# Nanobody recognition of a DUF7662 domain-containing protein from Anaerotignum

Target sequence: MKKYLPLYEFLCASQKESIRFTFLEIENILESRLPQSAYIYREWWANGGHVQADAWLNAGYQVETVDLVTHCVVFSKCSKS

Starting nanobody sequence: QVQLQESGGGLVQAGGSLRLSCAASGNSSSLRVMGWYRQAPGKEREFVAAILRNGFTDYADSVKGRFTISRDNAKNTVYLQMNSLKPEDTAVYYCASYLRKYWGQGTQVTVSS

The site is largely helical. One stretch of the target presents Tyr8, Glu9, Phe10, Cys12, Ala13 and Ser14, and another presents Glu25, Asn28 and Ile29. A strand contributes Phe21, while loops add Gln15, Lys16 and Glu31. The nanobody meets this surface with its three CDR loops and part of its framework.

All structures and binding effects described here are computed, and none is measured. Residues are numbered sequentially along each chain, not by an antibody scheme.

## CDR2 and CDR1 around target Glu9 and Phe10

The first candidate, R53T in CDR2, is predicted to stabilize the complex and becomes the current lead. Neither arginine nor threonine holds a lasting contact with the target, and binder Arg32 loses its packing against target Pro6. The contacts do not explain the gain.

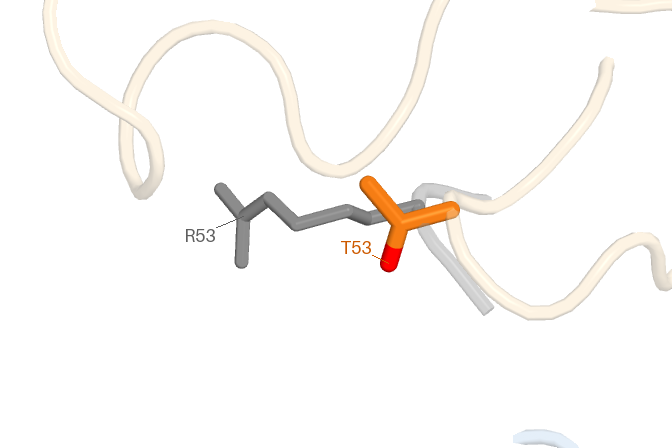
R53T is shown with the old side chain gray and the new one orange; target residues, blue in these close-ups, are too distant to appear. The close-ups each come from a single predicted structure, whose polar contacts are dashed; the text follows the consensus of the predictions, so the two can differ.

With D58Y, also in CDR2, predicted affinity decreases sharply. Binder Asp58 lies against target Phe10 and forms a salt bridge with target Lys16. The variant cannot be placed reliably, plausibly because tyrosine removes the complementary charge and adds a bulky ring.

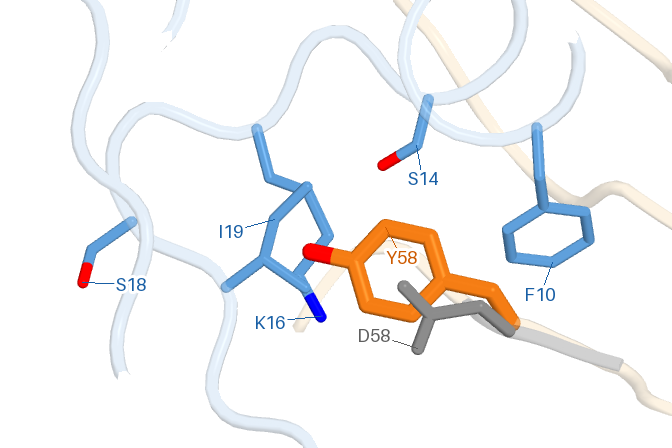
D58Y is overlaid on the earlier design's pose, near target Phe10, Ser14, Lys16 and Ile19.

The CDR1 mutation R32H is strongly disfavored by the calculation. Binder Arg32 rests on target Glu9 and pairs with its carboxylate. Histidine is shorter and mostly neutral, so it probably cannot sustain that salt bridge, and the candidate's binding mode is uncertain.

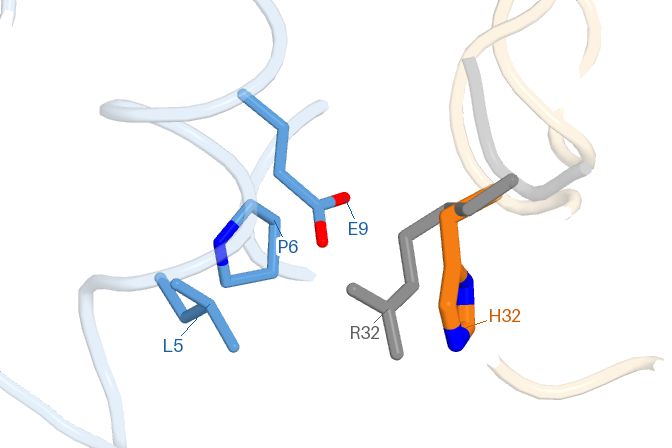
R32H is shown beside target Leu5, Pro6 and Glu9.

A candidate combining L52N and N54D in CDR2 is expected to be a much weaker binder. In the current lead, Leu52 covers target Phe10 and Ile29, while binder Asn54 hydrogen-bonds to target Asn28 and Glu31. No dependable arrangement emerges for the variant. A polar amide may suit the hydrophobic patch poorly, and aspartate may repel Glu31, but the two effects cannot be separated.

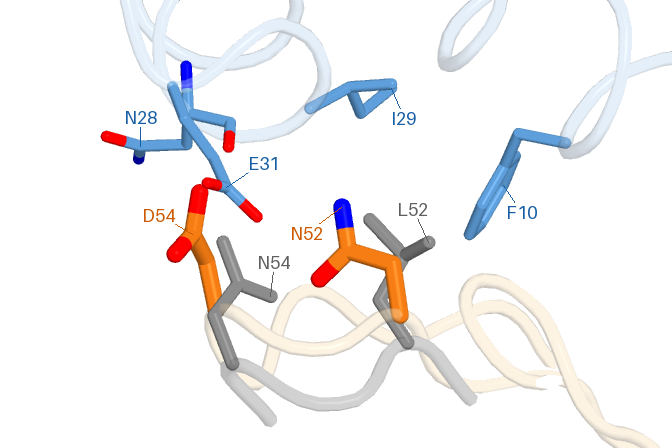
L52N and N54D are shown with target Phe10, Asn28, Ile29 and Glu31.

Together, D58I and Y59K are predicted to destabilize the complex greatly. Both original CDR2 residues engage target Lys16, Asp58 through its charge and Tyr59 through a backbone hydrogen bond. Isoleucine cannot form the salt bridge, and the added lysine may repel Lys16. The new geometry is unresolved, and either mutation could be responsible.

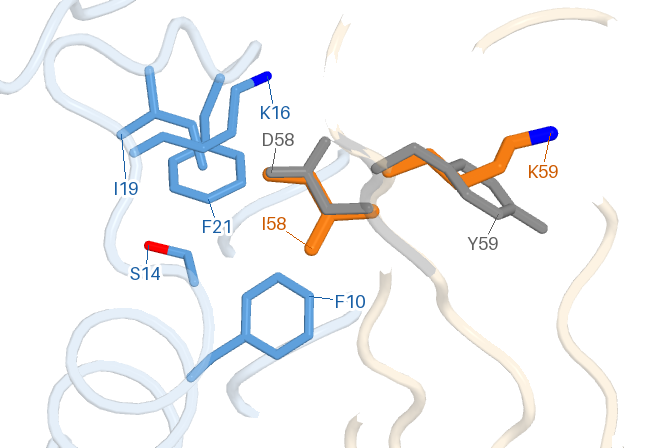
D58I and Y59K appear near target Phe10, Ser14, Lys16, Ile19 and Phe21.

For F56Y, predicted affinity is far lower. Phe56 of CDR2 nestles among target Phe10, Phe21, Glu25, Asn28 and Ile29. Tyrosine adds only a hydroxyl, yet the model no longer settles on a convincing complex. The pocket may lack the room, or the hydrogen-bonding partner, that a buried hydroxyl needs.

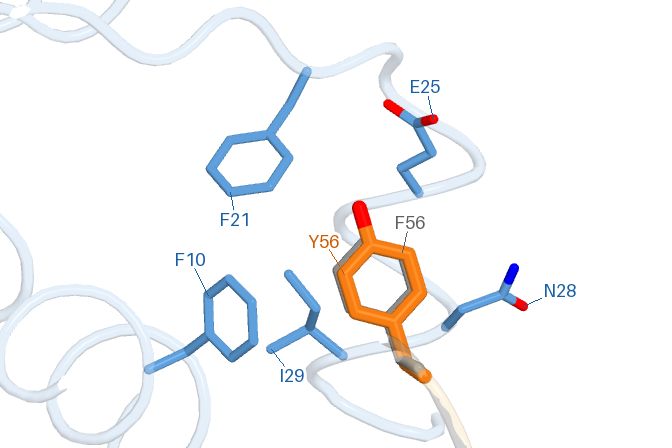
F56Y is shown among target Phe10, Phe21, Glu25, Asn28 and Ile29.

The pair L52K and N54S is heavily disfavored by the calculation. With no trustworthy structure for the variant, the explanation rests on the old contacts. Lysine would bring a charge to nonpolar target Phe10 and Ile29, and serine may be too short to bridge target Asn28 and Glu31. Neither mutation can be blamed alone.

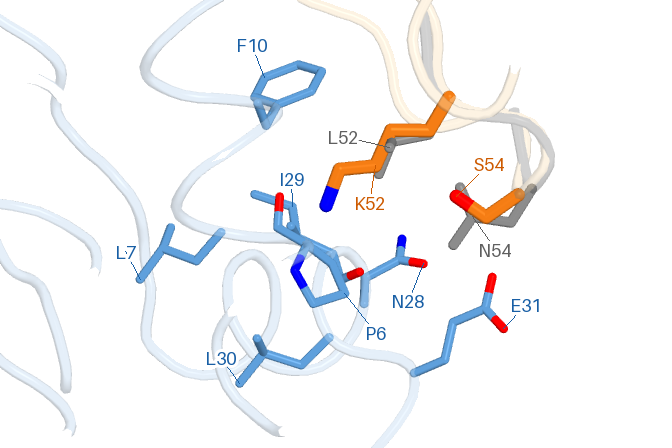
L52K and N54S are overlaid on the earlier design's pose, near target Phe10, Asn28, Ile29 and Glu31.

With L52A, predicted affinity increases, and the mutation joins R53T in the current lead. Binder Ala52 still touches target Phe10 but no longer reaches Ile29. Binder Arg32 also stops packing against target Glu9, although their salt bridge survives. Lost contacts do not by themselves explain an improvement, but a small nonpolar side chain may let CDR2 sit more comfortably over Phe10.

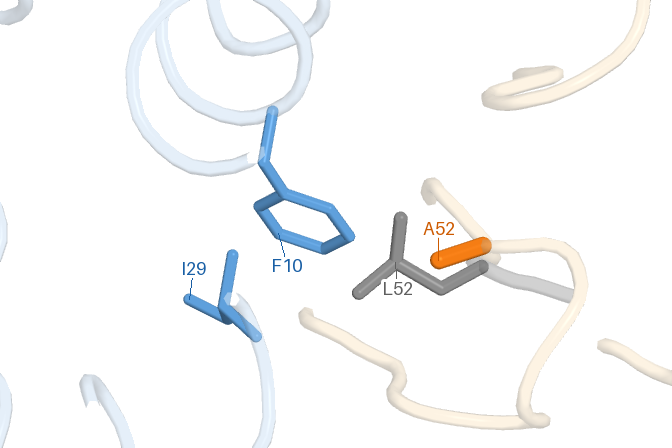
L52A is shown with target Phe10 and Ile29.

## The margins of CDR1 and CDR2

S30L in CDR1 leaves predicted affinity essentially unchanged and is not retained. Neither serine nor leucine engages the target consistently, so the added hydrophobic surface presumably has nothing to cover.

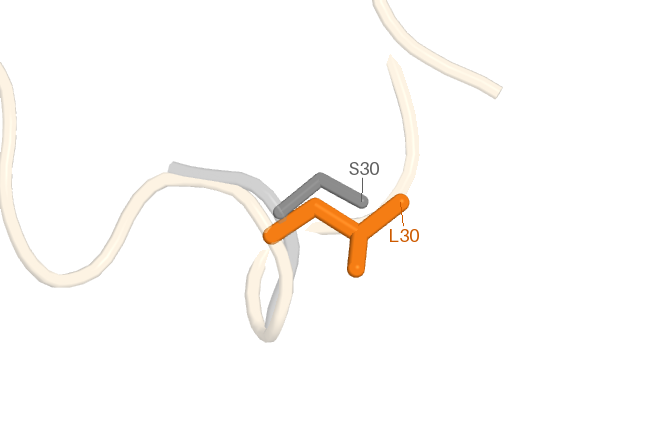
S30L is shown with no target residue near enough to draw.

Combining S30L with T57A gives a candidate expected to bind about as well as the current lead, which stays in place. Binder position 30 remains out of contact, and CDR2 position 57 only grazes target Phe10 with either side chain. The backbone of framework Phe47 gains a hydrogen bond to target Gln15, without evident benefit.

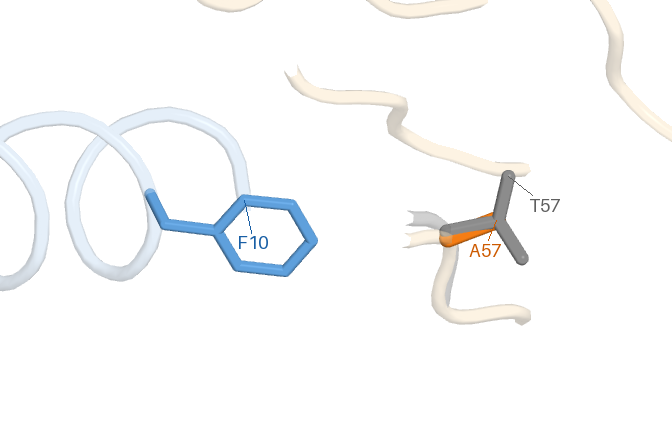
T57A is shown beside target Phe10.

When S28P in CDR1 accompanies T57A, predicted affinity again holds level, and the pair is set aside. Binder residue 28 has no regular target partner before or after, and Ala57 skims target Phe10 as threonine does. Both positions seem tolerant of these changes.

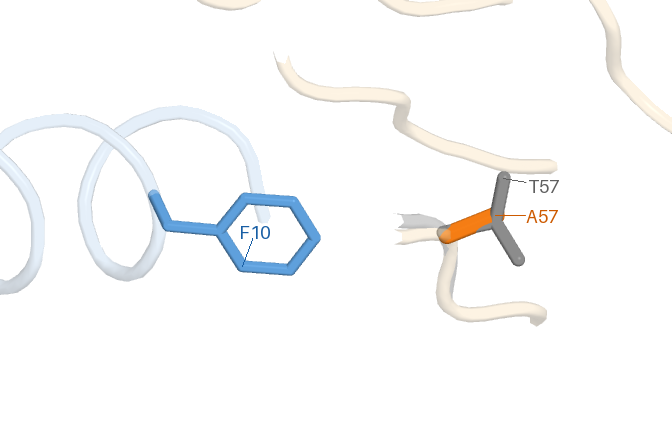
T57A, here from the candidate that also carries S28P, appears with target Phe10.

## CDR3 and CDR2 along the target helices

The combination of S28P and L99N is favored by the calculation, and both mutations enter the current lead. Binder position 28 stays clear of the target. In CDR3, Leu99 lies against target Tyr8, Glu9 and Cys12, whereas Asn99 gives up those contacts. Neighboring binder Tyr98 now packs against Glu9 and Cys12 and forms a backbone-to-backbone hydrogen bond with target Ala13.

Replacing the leucine may allow the loop to rearrange around Tyr98. The neutral result for S28P with T57A also points toward L99N, although no candidate tests it alone.

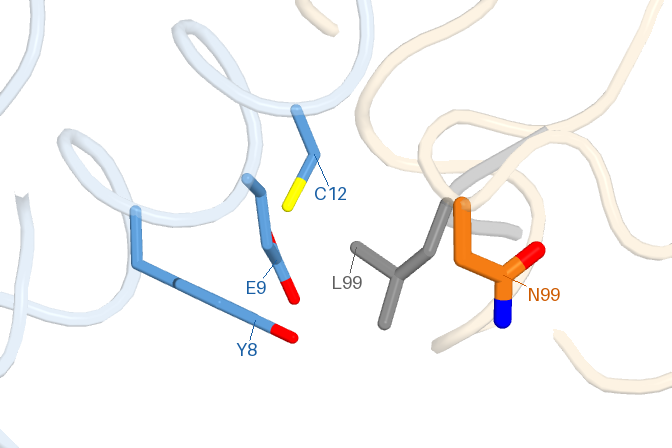
L99N is shown with target Tyr8, Glu9 and Cys12.

In CDR2, F56W is predicted to destabilize the complex severely. Binder Phe56 still occupies the pocket bounded by target Phe10, Phe21 and the helix bearing Ile29, but the tryptophan variant has no well-defined placement. Taken with F56Y, this suggests a close fit that accepts a phenyl ring and resists larger, more polar aromatics.

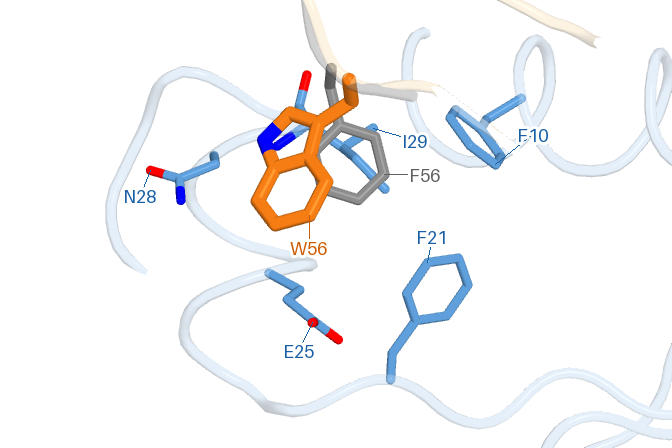
F56W appears among target Phe10, Phe21, Glu25, Asn28 and Ile29.

Applied to the current lead, D58Y once more gives far lower predicted affinity. Binder Asp58 has kept its contact with target Phe10 and its salt bridge to Lys16, and tyrosine again leaves the docking uncertain. The apparent need for a small acidic residue persists despite the changes elsewhere.

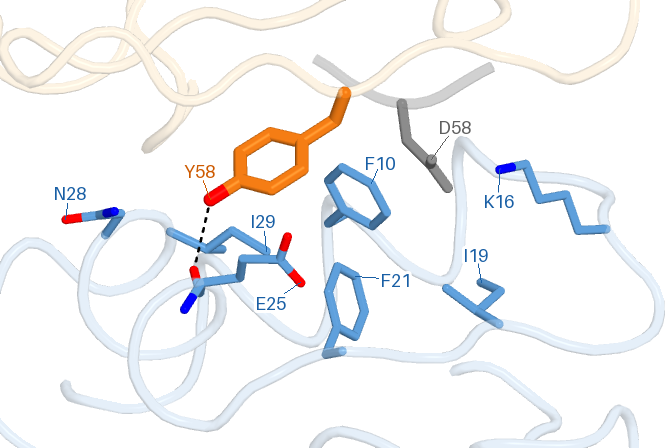
D58Y is shown with target residues including Phe10, Lys16, Ile19 and Phe21.

The Y98V candidate is expected to be a weaker binder and is not kept. Tyr98 of CDR3 spans target Tyr8, Glu9 and Cys12, whereas valine reaches only Glu9. The backbone hydrogen bond to target Ala13 also disappears, suggesting that the ring helps hold the loop's main chain in position.

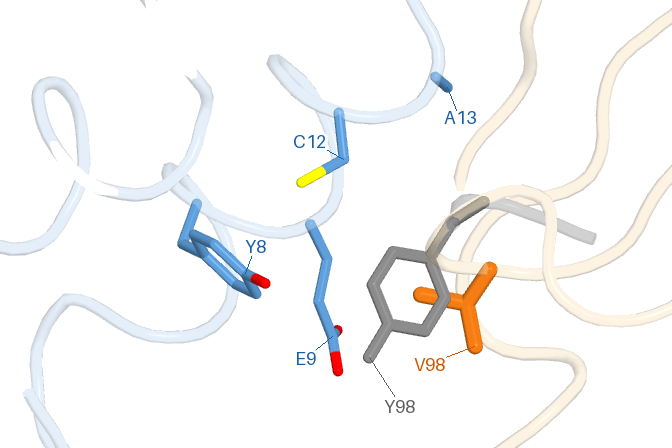
Y98V is shown with target Tyr8, Glu9, Cys12 and Ala13.

With R100W in CDR3, predicted affinity decreases steeply, so the current lead stands. Binder Arg100 hydrogen-bonds to the backbone of target Cys12 and lies along target Gln15. The variant yields no reliable bound model. A rigid indole probably cannot reproduce arginine's flexible reach and hydrogen-bonding geometry.

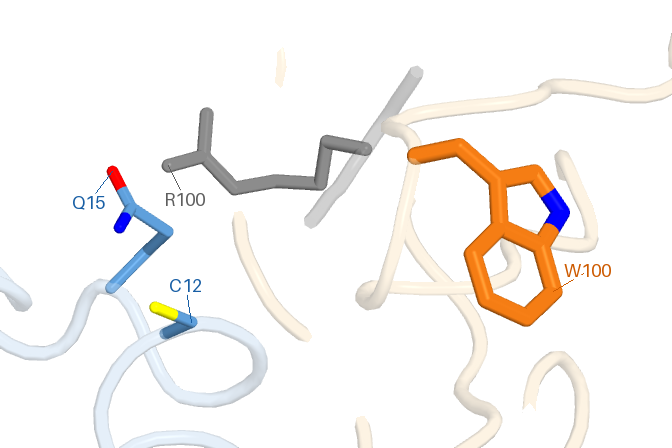
R100W is overlaid on the earlier design's pose, beside target Cys12 and Gln15.

## The interface as a whole

The best design overall carries S28P, L52A, R53T and L99N. Its predicted affinity is far higher than that of the starting nanobody, and its interface is modelled with confidence.

Final sequence: QVQLQESGGGLVQAGGSLRLSCAASGNPSSLRVMGWYRQAPGKEREFVAAIATNGFTDYADSVKGRFTISRDNAKNTVYLQMNSLKPEDTAVYYCASYNRKYWGQGTQVTVSS

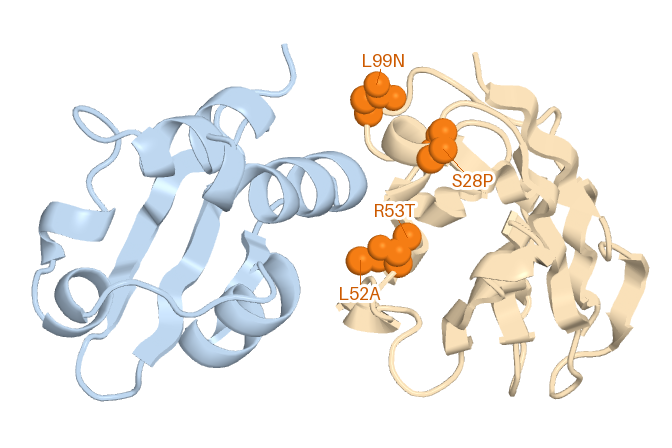
The whole final complex is shown with the target pale blue, the binder pale orange and the side chains that differ from the start as orange spheres.

The predictions favor a closely fitted nonpolar surface around target Phe10. On the binder, this means phenylalanine at 56 and a small residue such as alanine at 52, with Val33 and Ala50 alongside. Framework Tyr37 and Phe47 meet the target around Ala13, though alternatives at 33, 37, 47 and 50 are untested.

Around this core, the calculations favor matched polar partners: binder Arg32 for target Glu9, binder Asp58 for target Lys16, and binder Arg100 for the target backbone at Cys12. Binder Asn54 bonds to target Asn28 and Glu31 and appears worth keeping, although it is only changed in pairs. In CDR3, the preferred arrangement places Tyr98 against the helix, with Asn99 out of contact.

The changes predicted to cost most are enlarging binder Phe56, removing either salt bridge, putting tryptophan at 100, and pairing a polar or charged residue at 52 with the loss of Asn54. Shortening Tyr98 to valine carries a smaller predicted penalty, while the mutations tried at 30 and 57 make little computed difference.